Q: The target is a DUF1064 domain-containing protein from Metabacillus: MKILKLSKKAYKQYTTTVKGNEDTDMDQVARKLTRNIQIVKEKVERHKWMKEKLIHESMFWTTYCYGDLHIKVWNGKVIRVKNFQGDNEFEFFVPKRRYEQISKQLRIEGYEKKFSRKKNNRKFV

The starting binder is an antibody Fv: VH: EVQLVESGGGLVQPGGSLRLSCAASGFSISKYIIHWVRQAPGKGLEWVASIDLFDGLTSYADSVKGRFTISADTSKNTAYLQMNSLRAEDTAVYYCARDPELGFFPPSMSLAYWGQGTLVTVSS VL: DIQMTQSPSSLSASVGDRVTITCRASQSVYSYLAWYQQKPGKAPKLLIYSASSLQSGVPSRFSGSRSGTDFTLTISSLQPEDFATYYCQQGYYGPLTFGQGTKVEIK

Folding the sequences together gives this model.
Amino acid sequence: MKILKLSKKAYKQYTTTVKGNEDTDMDQVARKLTRNIQIVKEKVERHKWMKEKLIHESMFWTTYCYGDLHIKVWNGKVIRVKNFQGDNEFEFFVPKRRYEQISKQLRIEGYEKKFSRKKNNRKFV
Amino acid sequence: EVQLVESGGGLVQPGGSLRLSCAASGFSISKYIIHWVRQAPGKGLEWVASIDLFDGLTSYADSVKGRFTISADTSKNTAYLQMNSLRAEDTAVYYCARDPELGFFPPSMSLAYWGQGTLVTVSS
Amino acid sequence: DIQMTQSPSSLSASVGDRVTITCRASQSVYSYLAWYQQKPGKAPKLLIYSASSLQSGVPSRFSGSRSGTDFTLTISSLQPEDFATYYCQQGYYGPLTFGQGTKVEIK
Repeated sequence: MKILKLSKKAYKQYTTTVKGNEDTDMDQVARKLTRNIQIVKEKVERHKWMKEKLIHESMFWTTYCYGDLHIKVWNGKVIRVKNFQGDNEFEFFVPKRRYEQISKQLRIEGYEKKFSRKKNNRKFV
Repeated sequence: EVQLVESGGGLVQPGGSLRLSCAASGFSISKYIIHWVRQAPGKGLEWVASIDLFDGLTSYADSVKGRFTISADTSKNTAYLQMNSLRAEDTAVYYCARDPELGFFPPSMSLAYWGQGTLVTVSS
Repeated sequence: DIQMTQSPSSLSASVGDRVTITCRASQSVYSYLAWYQQKPGKAPKLLIYSASSLQSGVPSRFSGSRSGTDFTLTISSLQPEDFATYYCQQGYYGPLTFGQGTKVEIK
């Protein structure tokens, strides 16, 4: 899974509008946005009728709609981000297990693979 | 109010060059996509080039790639079309046009505002 | 490139007639389709955007619809000011492309 590049403007937009990310660094924001886009792509792959709602293509860029978080991408780079802050009835379901798997694959903070004492202690019994 | 005014058209010989201007008022060009669309006499509409100045992205029709350059000067709120190596088939009225507001929803890429056009004639 | 094929290329109609113009995309453009009206010596005027949304200031007798890759502009009761050439335009993929135009003339 290739981590998208991130513009300074999109970084500022993300950290000022996405709660809990005010101090998230540029590398981690790029990984989080890559996760969001991957989930949109997978949802459209399973439910192709959703493409018109969730992926908007143009002569310049592609916009991915992760619920109210809209992510504009050009040439492998996130160039703009807007968070509409959800006031609509339309639901964007995020599969929790897939979200966690992608988070670990992308080494997002709080989801990095770490050895657990419980896992290492499973040899008892 | 939104206005677009084209200028710089005229008569030019094949192989010549011309620069068209699109002076904008009532909005900042840095927030929108500006398009050039041309219409040969008695013919239909043909898209030529577009610029998103905010991101520095440009796009060109295959018929003009390598010969035409779209650009802008935000201090003058003006877009430009530099036309080089002109051919007889480039003879047309050239319009500049603006899409709807460039928000985070993709624009419809519809041309809500148009200038009056400027005529370019390429003839020996 | 996405080709837009309009039909008919011209039609004759009387004031009060219902007029239908069709535009077909060579591949899916979803709802990224616009309709323009152009009178001689004037710039085109946007009528319909996003396949079916009426532009501000455009009379309600104009409407647009989509069925797959087929798009329709309808004028429910033609008025004297509606005699013009009409163009469709896709804005989804690659270069913006226009239909060839449909000239609506007085019968």

Where do they meet?

A: Mainly at a target loop carrying Met59, Phe60 and Trp61, and at nearby strands bearing His56 and the basic Lys72, Arg80 and Lys82. Binder residues are marked VH or VL, unmarked ones are the target's, and numbering is sequential along each chain. All structures and outcomes here are computed predictions about the interface, not measurements.

Q: What happens with VH p.Phe54Trp, p.Gly103Tyr, p.Phe104Glu and p.Met109Ile?

A: This variant is predicted to bind more weakly than the start. Originally, VH Phe54 lies against Lys9 and Arg80, VH Phe104 against Arg80 through Lys82, and VH Met109 against Phe60 and Trp61. The variant cannot be placed reliably, so the cause is unclear.

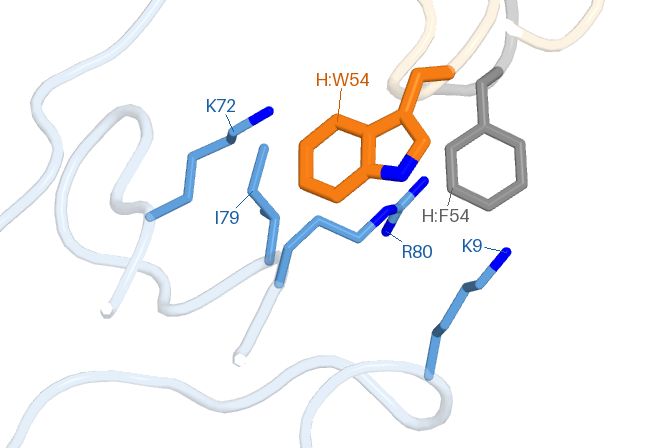
VH p.Phe54Trp overlaid on the earlier pose near Lys9, Lys72, Ile79 and Arg80, with the old side chain gray, the new one orange and target residues blue. Dashes in these pictures mark polar contacts in a single prediction; the text counts only contacts that most of the models share.

Q: What about VL p.Tyr32Thr with p.Leu96Met?

A: The pair is also predicted to bind more weakly, so the start stays. VL Tyr32 hydrogen-bonds to His56, and VL Leu96 rests on Met59. Threonine may be too short to reach, but there is no dependable pose to check.

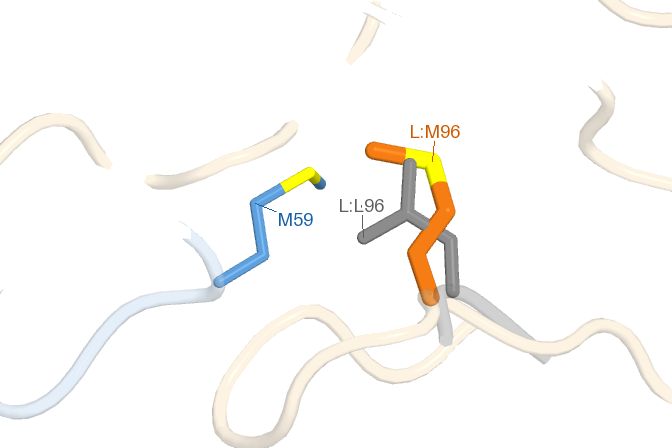
VL p.Leu96Met beside Met59.

Q: And VH p.Phe54Asp with p.Phe104Ser?

A: This variant is predicted to bind more tightly and becomes the best design so far. In CDR-H2, VH Asp54 replaces aromatic packing with a salt bridge to Lys9 and a backbone hydrogen bond to Arg80. In CDR-H3, VH Ser104 gives up the old ring's contacts, while VH Phe105 gains Thr63. An acid plausibly suits this basic patch, though either mutation could be responsible.

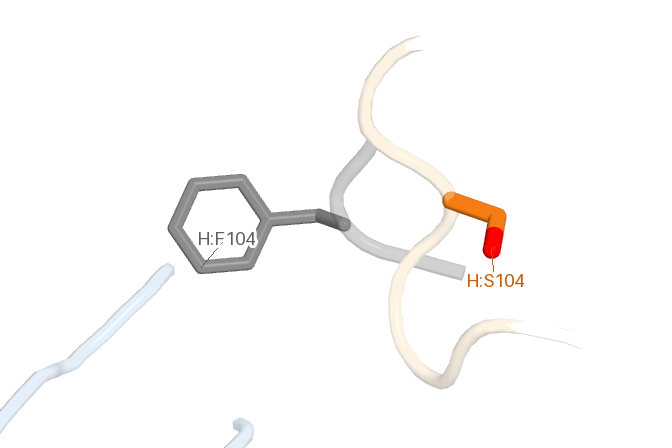
VH p.Phe104Ser, with the old binder overlaid on the new pose.

Q: How do VH p.Asp55Ser and p.Pro106Ile fare?

A: With them the design is predicted to bind more tightly, and both carry forward. VH Ser55 gives up salt bridges to Lys72 and Arg80, while VH Ile106 keeps the proline's contact with His56. VH Phe105 gains backbone hydrogen bonds to Trp61 and Thr63. Removing proline may let CDR-H3 settle better, but the two effects are not separated.

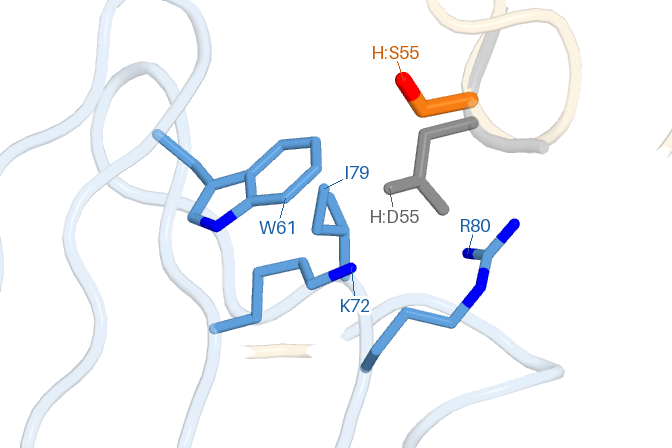
VH p.Asp55Ser near Trp61, Lys72, Ile79 and Arg80.

Q: What does VH p.Asp52Asn do?

A: The variant is predicted to bind far more weakly and is dropped. VH Asp52, in CDR-H2, sits against Phe60 and Trp61. Asparagine is similar in size, which suggests that charge or hydrogen bonding matters, although no trustworthy pose emerges.

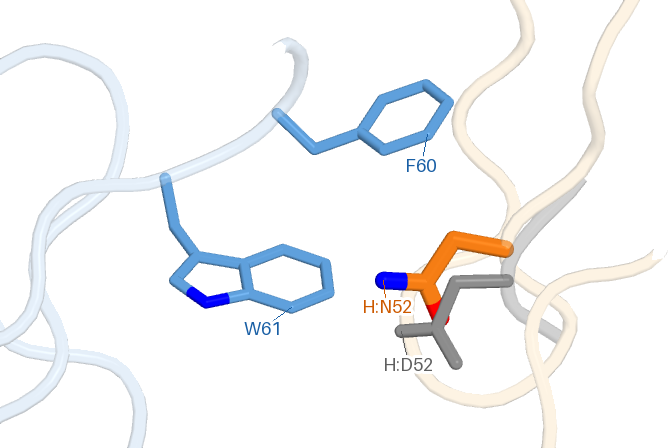
VH p.Asp52Asn beside Phe60 and Trp61.

Q: And VH p.Phe105Tyr and p.Ile106Leu with VL p.Tyr32Asn and p.Tyr92Lys?

A: This set is predicted to bind far more weakly than the best design so far. It alters VH Phe105, which nestles among Thr63, His70, Lys72 and Arg80 through Lys82, along with residues touching His56. An added hydroxyl might fit poorly there, but the pose is uncertain and no single mutation can be blamed.

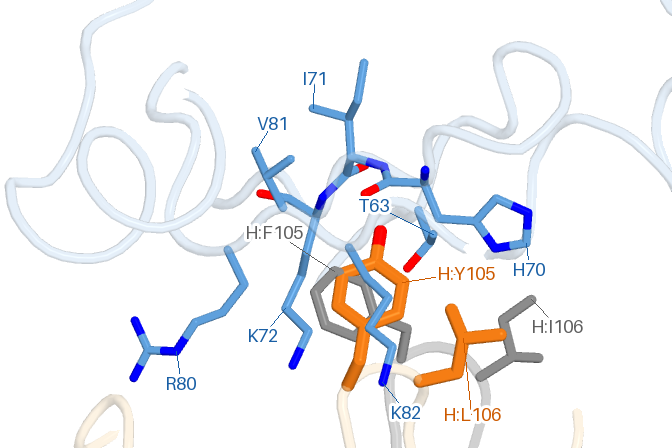
VH p.Phe105Tyr and p.Ile106Leu with Thr63, His70 through Lys72, and Arg80 through Lys82.

Q: What about VH p.Met109Phe?

A: It yields a design predicted to bind more tightly, and is kept. This CDR-H3 methionine touches Met59 and Phe60; phenylalanine retains both and adds His56 and Ser58. The ring probably fills the space beside the target loop more fully. Meanwhile, the backbone hydrogen bonding of VH Phe105 moves from Trp61 and Thr63 to Lys72.

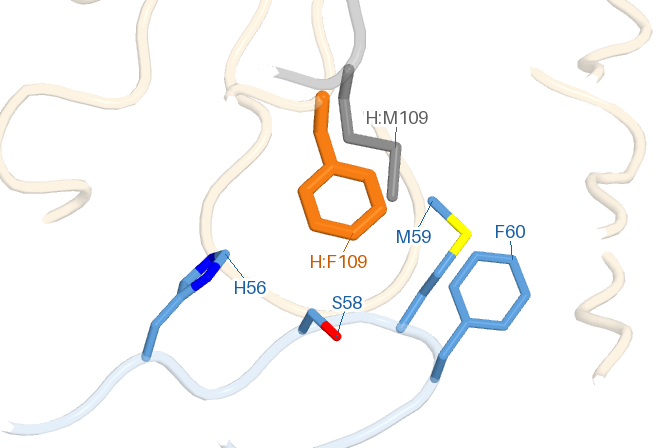
VH p.Met109Phe with His56, Ser58, Met59 and Phe60.

Q: What comes of VH p.Ser28Thr with VL p.Tyr32Lys?

A: Predicted binding is about the same, so neither is adopted. VH position 28 has no lasting target contact either way. VL Lys32 only grazes His56, where tyrosine lies against it, suggesting that this ring is dispensable.

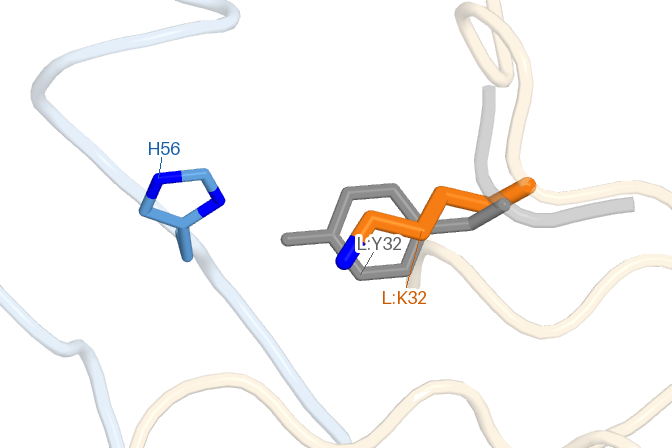
VL p.Tyr32Lys beside His56.

Q: And VH p.Phe105Ala with VL p.Gly94Asp?

A: The pair is predicted to bind far more weakly and is set aside. VH Ala105 loses the ring's broad contact with the strands, the pose shifts, and VH Ile106 and VH Pro107 lose packing too. VL Asp94 gains hydrogen bonds to Ser58 and the Met59 backbone. The missing ring seems the likelier cause, though it is not isolated.

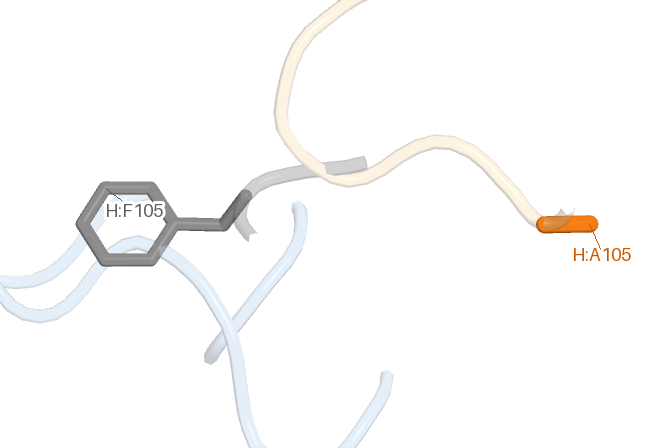
VH p.Phe105Ala, with the old binder overlaid on the new pose.

Q: How about VH p.Thr58Lys with VL p.Tyr92Arg?

A: This variant is predicted to bind about as tightly, leaving the best design so far unchanged. VH position 58 only brushes Phe60 either way. VL Arg92 preserves packing on His56 and hydrogen-bonds to the Ile55 backbone instead of His56, apparently an even trade.

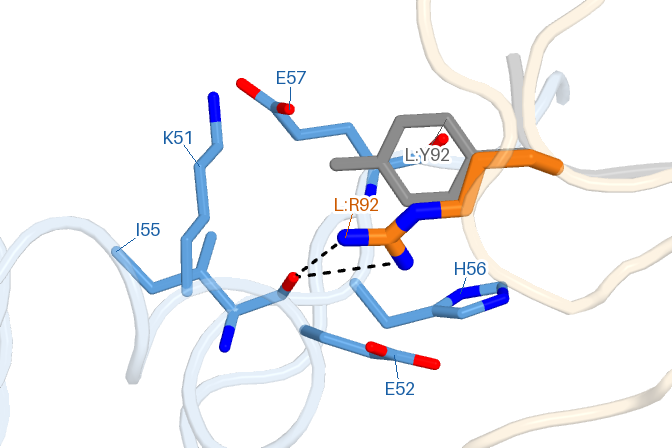
VL p.Tyr92Arg near Lys51, Glu52, Ile55, His56 and Glu57.

Q: What does VH p.Lys31Asp do?

A: The result is predicted to bind far more weakly, so lysine stays. This CDR-H1 residue has no steady partner on the target, and the variant has no reliable pose, so contacts do not explain the loss.

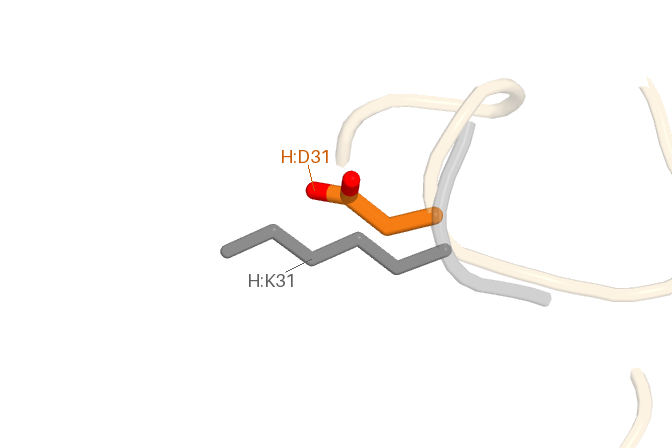
VH p.Lys31Asp overlaid on the earlier pose.

Q: And VH p.Leu102Ala and p.Gly103Thr with VL p.Tyr32Lys and p.Tyr93Pro?

A: This combination is predicted to bind more tightly, and all four carry forward. VH Thr103 rests on Trp61, whereas glycine only skims Lys82, and VH position 102 stays out of steady contact. VL Lys32 and VL Pro93 have less contact with His56 and Glu57, respectively, but VL Tyr92 picks up Glu57. The VH Phe105 backbone switches from Lys72 back to Trp61 and Thr63. Better seating around Trp61 may explain the gain, which belongs to the set as a whole.

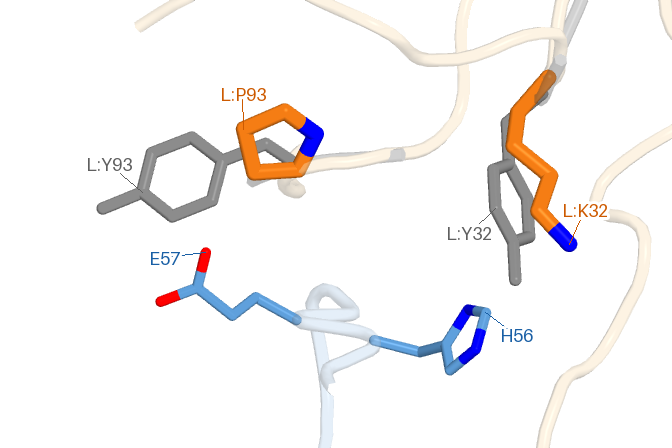
VL p.Tyr32Lys and p.Tyr93Pro beside His56 and Glu57.

Q: What about VH p.Asp52Phe and p.Ile106Gly with VL p.Val29Ile and p.Lys32Ala?

A: That variant is predicted to bind far more weakly and is discarded. A ring at VH position 52 could crowd Phe60 and Trp61, and glycine removes the VH Ile106 side chain that meets His56 and Thr63. Without a credible pose, both explanations are tentative.

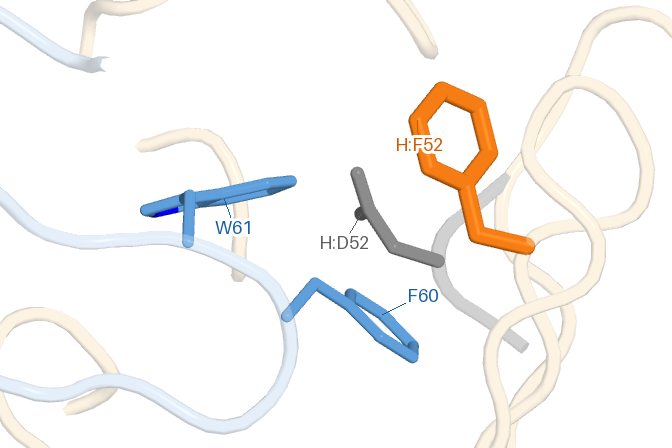
VH p.Asp52Phe beside Phe60 and Trp61.

Q: How does VH p.Ser50Val fare?

A: With valine, the design is predicted to bind far more weakly, so serine remains. This CDR-H2 serine touches Met59, whereas valine meets Phe60. VH Ile33 then loses Phe60, and both VH Thr103 and the VH Phe105 backbone lose Trp61. The branched side chain seems to disturb the fit of the target loop.

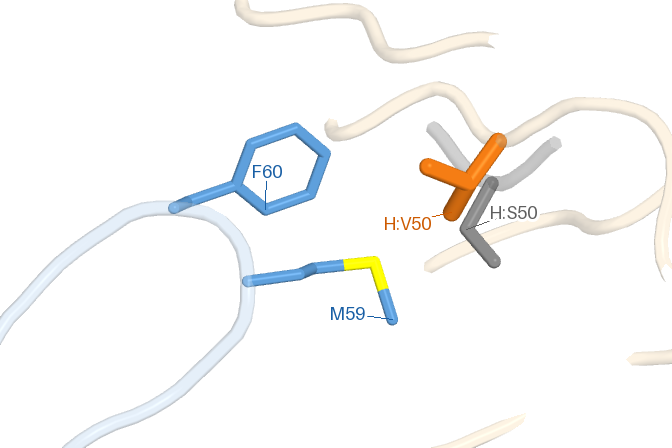
VH p.Ser50Val beside Met59 and Phe60.

Q: And VH p.Ile51Val, p.Ser55Asp and p.Phe105Trp with VL p.Pro93Lys?

A: This variant is predicted to bind far more weakly and is not kept. VH Asp55 restores salt bridges to Lys72 and Arg80, and VL Lys93 adds one to Glu57. However, VH Trp105 reaches Phe84 while losing packing on Thr63 and Ile71 and the backbone bond to Trp61. Its CDR-H3 neighbors lose contacts too. Tryptophan may be too bulky, though the other mutations could contribute.

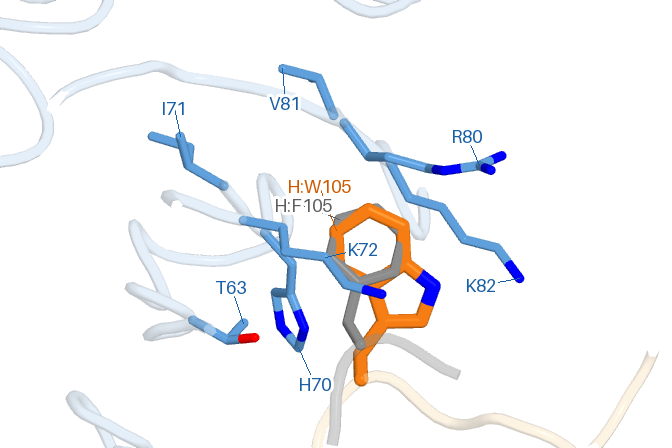
VH p.Phe105Trp with Thr63, His70 through Lys72, and Arg80 through Lys82.

Q: Which design is best overall?

A: The one carrying VH p.Phe54Asp, p.Asp55Ser, p.Leu102Ala, p.Gly103Thr, p.Phe104Ser, p.Pro106Ile and p.Met109Phe, with VL p.Tyr32Lys and p.Tyr93Pro. It is predicted to bind far more tightly than the start, with a confidently modelled interface.

Its sequence is: VH: EVQLVESGGGLVQPGGSLRLSCAASGFSISKYIIHWVRQAPGKGLEWVASIDLDSGLTSYADSVKGRFTISADTSKNTAYLQMNSLRAEDTAVYYCARDPEATSFIPSFSLAYWGQGTLVTVSS VL: DIQMTQSPSSLSASVGDRVTITCRASQSVYSKLAWYQQKPGKAPKLLIYSASSLQSGVPSRFSGSRSGTDFTLTISSLQPEDFATYYCQQGYPGPLTFGQGTKVEIK

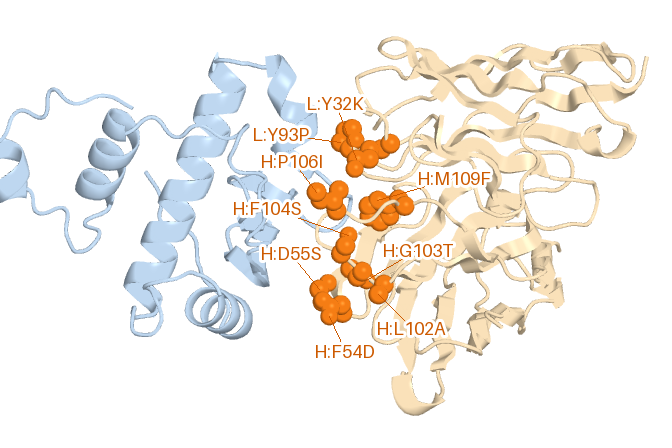
The final complex, with the target pale blue, the binder pale orange and side chains that differ from the start as orange spheres.

Q: What does this target want from a binder?

A: The predictions favor a close fit around Met59, Phe60 and Trp61. Single mutations support a small serine at VH 50, aspartate at VH 52 and phenylalanine at VH 109. Along the strands, combined mutations point less directly to phenylalanine at VH 105, isoleucine at VH 106 and aspartate at VH 54, which ends up salt-bridged to Arg80. VL 32 and VL 92 appear to tolerate long basic side chains in some combinations.

The predictions argue against valine at VH 50, replacing VH Asp52 or VH Phe105, and reversing the charge of VH Lys31. Extra salt bridges do not appear to make up for lost packing in CDR-H3.